The binder covered a patch of β-strands and adjoining loops on a gene transfer agent protein from Hyphomicrobiales. That surface mixes exposed hydrophobic side chains with many acidic residues and a few arginines.

Target sequence: MDPIHELRAAVITRLKADEGVKSFVVSRVYDRPPGGTLTPPYITMGPADAITDDADCIDGLEVTMQIDCWSWGSNEAYGSAEVSKLSGAVRAALHEAEIALPTNALAILRHRITRYQRESDGVTNRAIVSITAFVEVN

Starting design, an 83-residue helical minibinder: NDLDDDGLTPEQRAEFDEAYRALWQYYFYLRKEDGLSPEEARKVARYVFTELAKQGKLDLLGENSEDVKAYAEEKIEELRRAQ

A model of the two together, with the target as the first chain:
């Protein structure tokens, strides 16, 4: 099974199960968001890439994966407070998490960086969460 | 920009990236040379990393120093007693 596919699916499952993340998004964690009107806040899976990192008889893969948090509205969603709290919950759910993959082995998962921005519409708040995973390919 | 959202300079971020890459390489060492299972290697590598981080000695991880070997042996013995 493709390691990036397994990792993305496992990350989605982990985020949907995490109580801190659920308190903001309920189950709104998407690989591809549904059509129509979206209800903020929500999470979308972003780009991923992988670099081969092998040792002799052990195949390894360094995966970088982006996760986007989206927020807009009133109160804490008017500014960046809601999106900052949501991305913090995402980081807490994933940093050094022990997650079983179906066929491969996740050795290390870590948060690398979060960047915040307001979209060009002037109202949508986005947190761009980058994680790095070291995966043993089986 | 010189800083990202967590206040780290480019140099500090590079140090953390390097430390985690050394952790990953040490995991491979434990898997290959010591024959640990993935679960055992993950637990041992994380323990060693944490103990070195507490002492500001993460640079020793990549060199498999005496401190690294001592922490690894301690954790391996703990895991075997729990079985």

The binder's first helix supplied most of the interface, helped by the second helix and the N-terminal loop. Each step changed the best design so far, called the template. All structures and binding effects here were computed rather than measured.

## Step 1: Y27I

Y27, on the binder's first helix, lay against target A107 and hydrogen-bonded to E136. Given Y27I, the binder was predicted to bind worse. Isoleucine still reached A107 but could not make the hydrogen bond, which probably explained the loss. Tyrosine stayed.

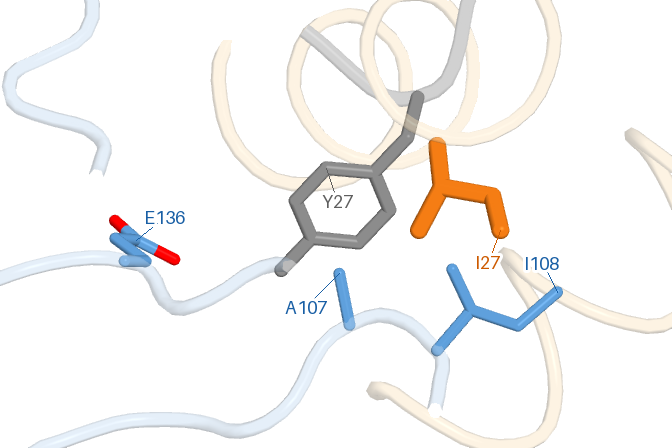
Y27I beside target A107, I108 and E136, with the old side chain gray, the new one orange and target residues blue. Here and below, any dashes link polar atoms that lie close in one sampled model; the text counts only contacts that most of the models share.

## Step 2: R21H

R21, on the same helix, formed salt bridges with target D53 and E62. The variant's affinity was estimated to be close to that of the template, which was kept. Histidine only grazed target D53 and F134, suggesting that the salt bridges were dispensable.

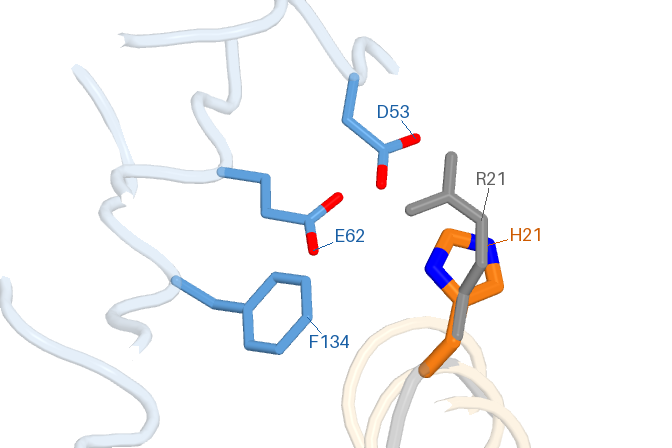
R21H with target D53, E62 and F134.

## Step 3: D17Q+Y27K

On the first helix, D17 paired with target R110 and R112, while Y27 touched target A107 and E136. Against the template, this variant was predicted to bind far more weakly, and it was dropped. It could not be placed reliably on the target, and either change might have been responsible.

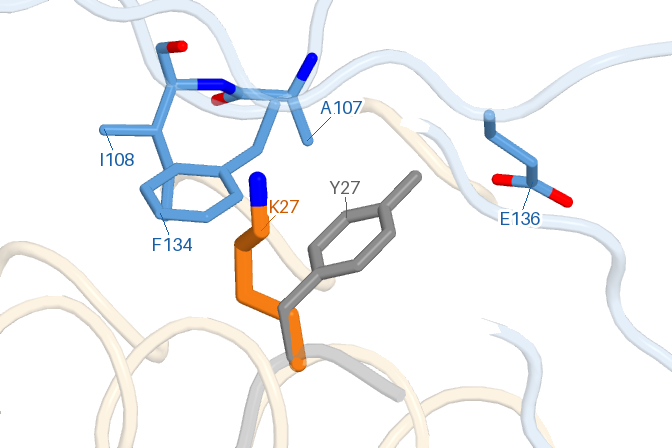
Y27K from this variant, overlaid on the template's pose near target A107, I108 and E136.

## Step 4: D5N+R31V

D5, in the binder's N-terminal loop, rested on target T114 and Y116, and R31 on the first helix paired with target E136. D5N+R31V greatly weakened predicted binding and was discarded. No dependable binding position emerged. Losing the salt bridge was a plausible cause, but the effects of the changes could not be separated.

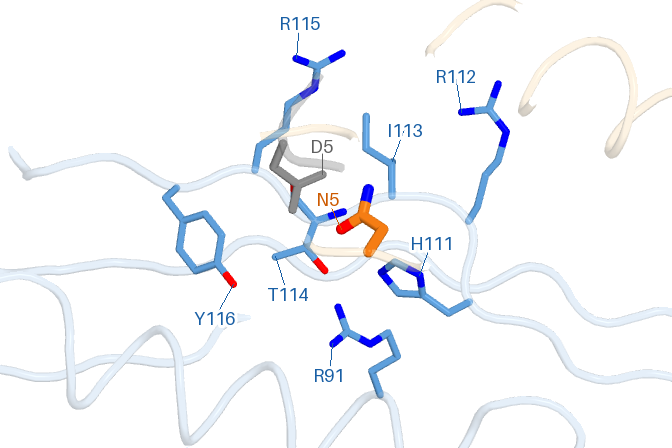
D5N overlaid on the template's pose near target I113, T114 and Y116.

## Step 5: R46Y

R46, on the binder's second helix, formed salt bridges with target E96 and E98. With R46Y, computed affinity rose sharply, and the variant became the template. Tyrosine lay against target E96, E98 and I108 and hydrogen-bonded to the L109 backbone, while binder K43 picked up a salt bridge to E98. The ring probably added packing while its neighbor preserved some charge pairing.

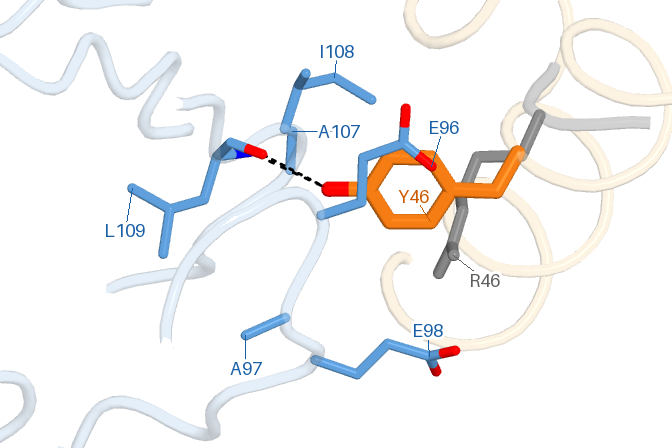
R46Y among target E96, E98, I108 and L109.

## Step 6: Y46D

The binder's new tyrosine touched target E96, E98, I108 and L109. With aspartate in its place, the binder was expected to bind far worse. D46 made no lasting contact, and binder Y20 lost its hold on target H95 and E96. A short carboxylate was probably repelled by the nearby glutamates. Y46 stayed.

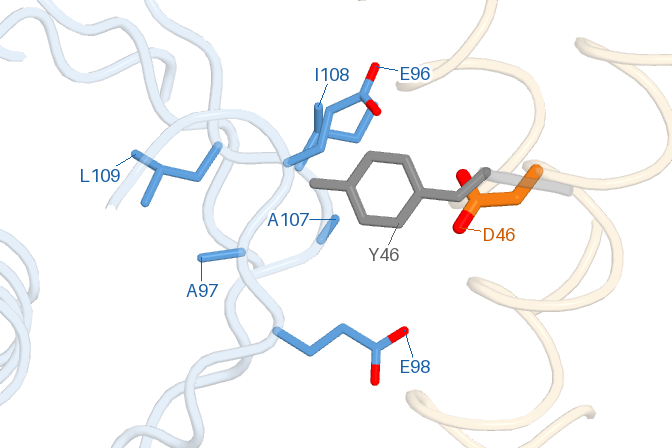
Y46D with target E96, E98, I108 and L109.

## Step 7: Y27K

Binder Y27, the partner of target A107 and E136, was now changed to lysine alone. Estimated affinity was far below the template's, so the change was dropped. The variant had no reliable placement, leaving no contacts to interpret. Since isoleucine had also fared poorly, the site seemed to favor a ring bearing a hydroxyl over simple hydrophobicity or positive charge.

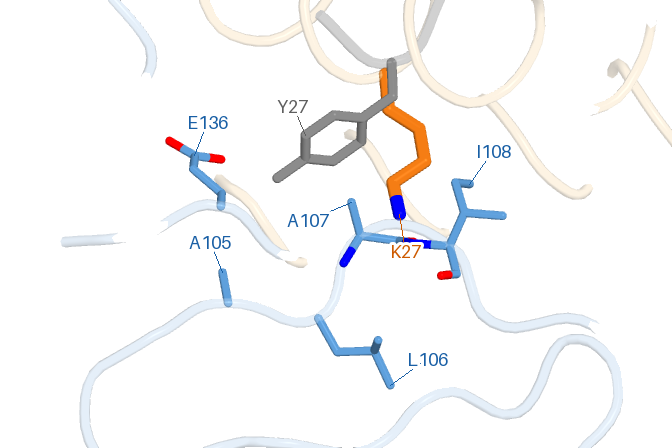
Y27K overlaid on the template's pose near target A105, A107 and E136.

## Step 8: R13L

R13, on the binder's first helix, lay against target R112 and I113 and hydrogen-bonded to the R112 backbone. Variant and template were predicted to bind about equally, and the template stood. Leucine kept only the packing against R112, but binder D6 gained a backbone hydrogen bond with target T114, perhaps in compensation.

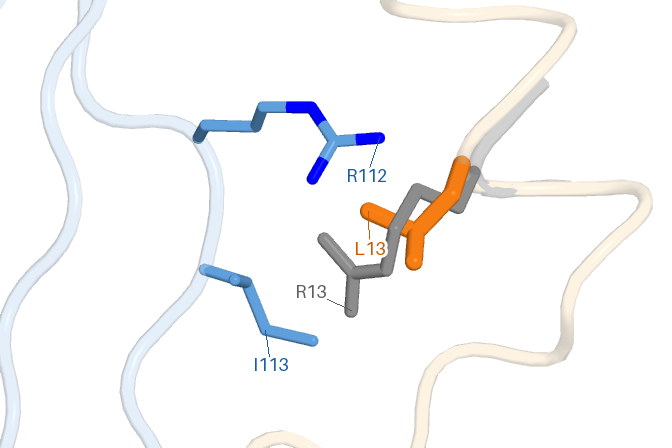
R13L beside target R112 and I113.

## Step 9: R21G

Binder R21 still bridged target D53 and E62. R21G greatly weakened modelled binding and was rejected. Glycine made no stable contact, and the binder shifted, breaking interactions with target R110, R112 and I113. As histidine had been tolerated, the likelier cause was lost bulk or glycine's tendency to loosen a helix, rather than lost charge.

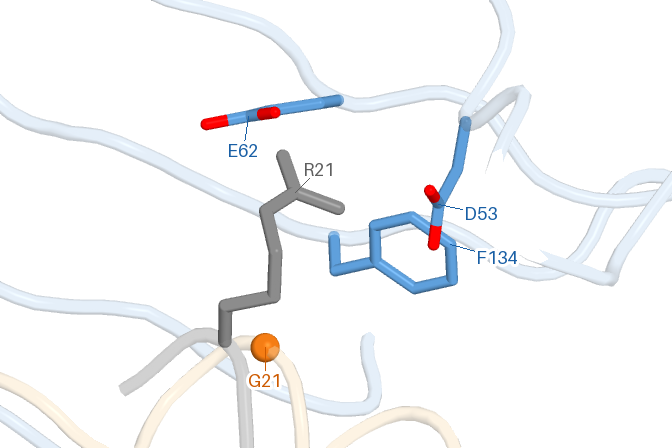
R21G with target D53, E62 and F134.

## Step 10: L23R

L23, on the binder's first helix, sat against target I108. With L23R, predicted affinity increased, making this the template. Arginine kept the I108 contact and added a salt bridge to target E96, so its aliphatic stem and charged tip apparently both found partners. The binder also shifted, bringing its Y20 onto target F134 and breaking its D17 salt bridge to target R110, so the gain may not have been purely local.

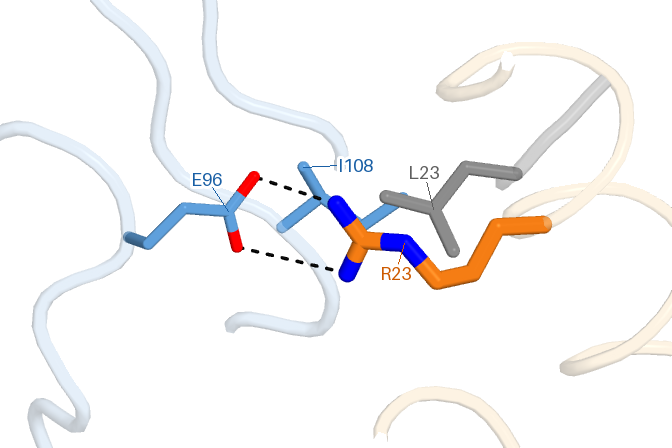
L23R beside target E96 and I108.

## Step 11: Y26R+F28K

On the first helix, Y26 had no consistent target contact, while F28 lay against A55 and I58 in a target loop. Given both changes, the binder was predicted to bind better, and both were carried forward. K28 still touched I58 and formed salt bridges with target D53 and D56, whereas R26 found no partner. Lysine meeting that acidic patch was a plausible explanation, though neither change was tested alone.

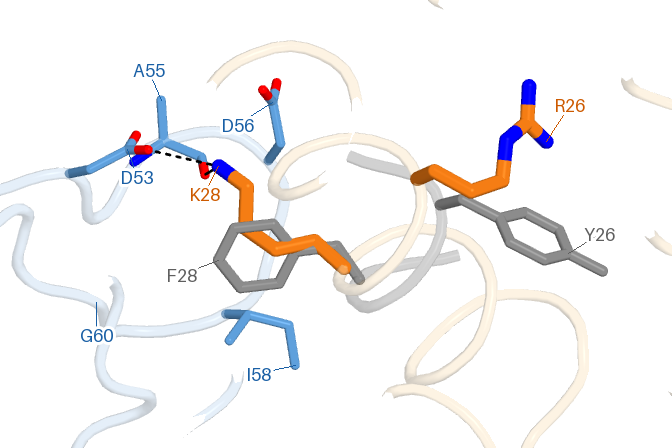
Y26R+F28K with target D53, A55, D56 and I58.

## Step 12: R21K+Y29V

Binder R21 now paired with target E62 and leaned on F134, while Y29, on the same helix, had no regular partner. Affinity was estimated to be near the template's, and neither change was kept. K21 retained F134 without the salt bridge, and V29 stayed off the target. Again, bulk at position 21 seemed to matter more than ion pairing.

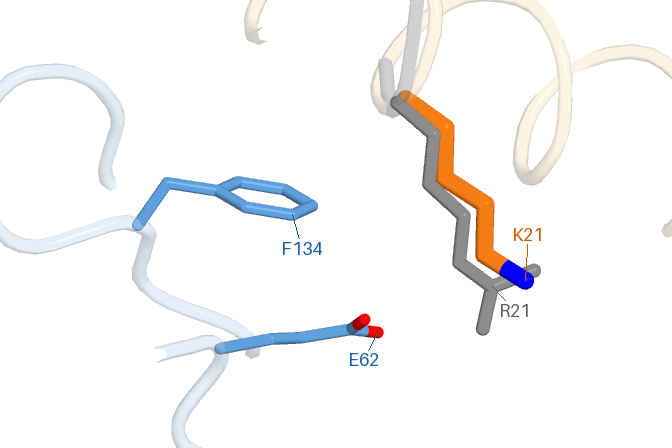
R21K beside target E62 and F134.

## Step 13: P38K

P38, on the binder's second helix, touched target A105. Variant and template came out about level in predicted binding, so proline remained. Lysine kept A105, reached target E136 and hydrogen-bonded to N138. The contacts did not explain why this brought no gain.

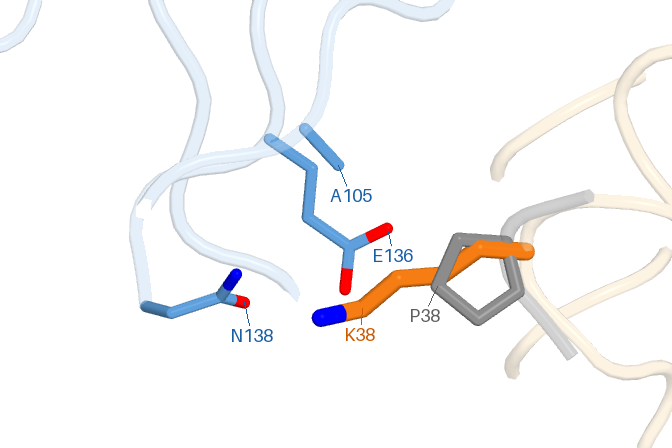
P38K with target A105, E136 and N138.

## Step 14: R13M

In this template, binder R13 rested on target R112 and I113. R13M left computed binding essentially unchanged and was not adopted. Methionine touched only I113, and binder D5 lost contact with target T114. As with leucine, modest packing appeared to be enough here.

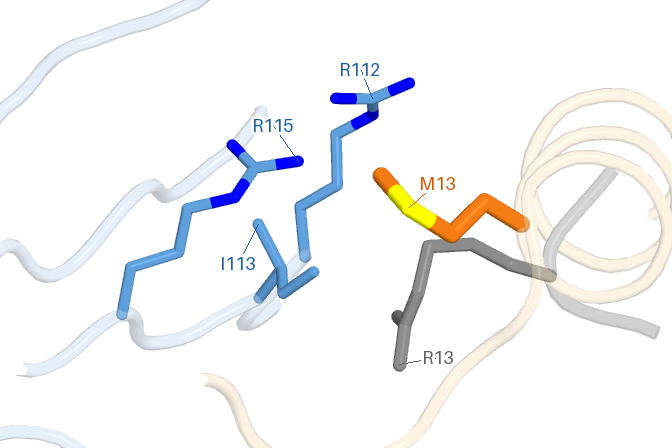
R13M near target R112, I113 and R115.

## Step 15: Y20Q

Y20, on the binder's first helix, lay across target I108 and R110. With Y20Q, predicted affinity fell, and tyrosine was retained. Glutamine kept R110 but lost I108. Binder D17 also lost its salt bridge to R110, and binder R23 came close to that like charge. The ring probably both covered I108 and helped organize the charges around it.

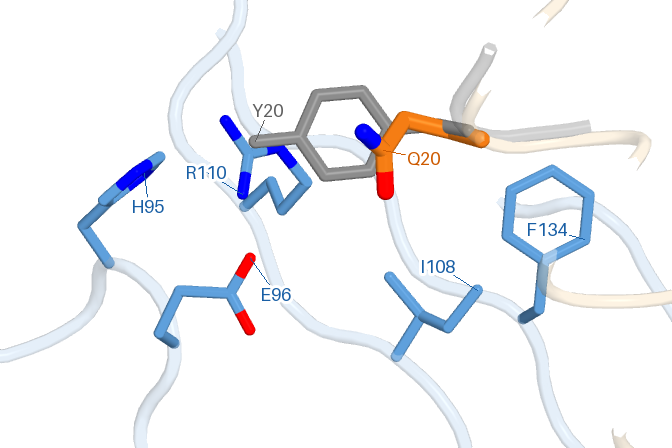
Y20Q among target E96, I108, R110 and F134.

## Step 16: A19M+Y46K

A19, on the binder's first helix, had no persistent target contact, and binder Y46 by now touched only target E96. Given A19M+Y46K, the binder was expected to bind much as before, so the template stood. M19 found no partner and K46 just brushed E96. Tyrosine may have mattered less once its wider contacts were gone, and lysine would escape the repulsion facing aspartate, though compensation by A19M could not be excluded.

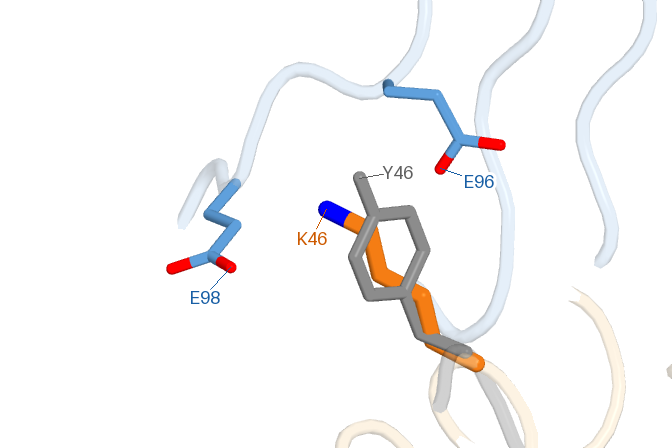
Y46K beside target E96 and E98.

## Step 17: Y71N+L79Y

Y71 and L79, on the binder's fourth helix, made no sustained contact with the target. Compared with the template, the variant was predicted to bind more weakly, and it was set aside. Neither new residue engaged the target, so the contacts offered no explanation. A disturbance of the binder's own fold was one possibility.

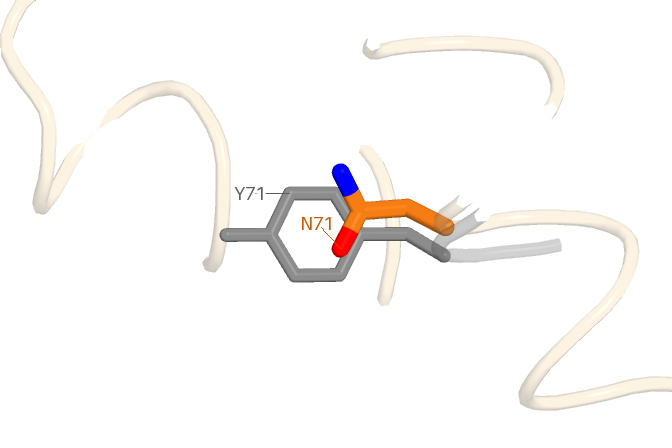
Y71N, with no target residue close enough to draw.

## What the target favored

The best design carried L23R+Y26R+F28K+R46Y and was predicted to bind far better than the start, with a confidently modelled interface.

Final sequence: NDLDDDGLTPEQRAEFDEAYRARWQRYKYLRKEDGLSPEEARKVAYYVFTELAKQGKLDLLGENSEDVKAYAEEKIEELRRAQ

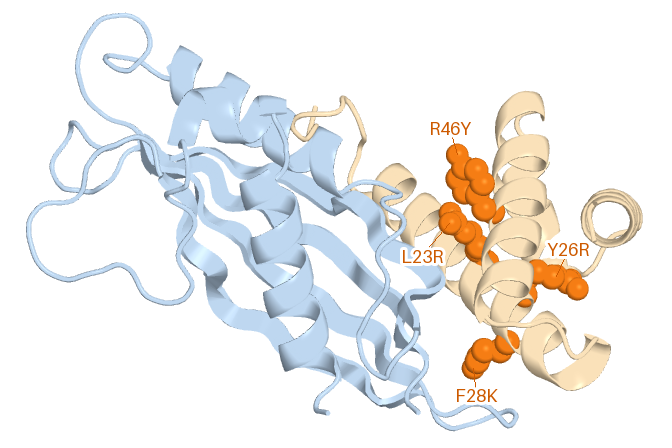
The final complex, with the target pale blue, the binder pale orange and the side chains of L23R+Y26R+F28K+R46Y as orange spheres.

The predictions favored a helix laying aromatic side chains across the target's strands: binder Y20 over target I108 and R110, and binder Y27 on target A107 with a hydrogen bond to E136. Binder W24 sat between them against target G60, A107 and F134, but was never varied. Around this core, they favored long basic side chains that could pack and also reach a carboxylate, namely binder R23 at target E96 and, probably, binder K28 at target D53 and D56. The salt bridges from binder D17 and R31 may also matter, but neither position was changed alone.

On the binder's second helix, tyrosine was strongly preferred to arginine at position 46, although lysine was later tolerated alongside A19M. Binder position 21 seemed to need a substantial side chain, while 13 and 38 accepted the replacements tried. The predictions argued against glycine at 21, an acid at 46 facing the target's glutamates, giving up the tyrosines at 20 or 27, and assuming that changes away from the interface are harmless.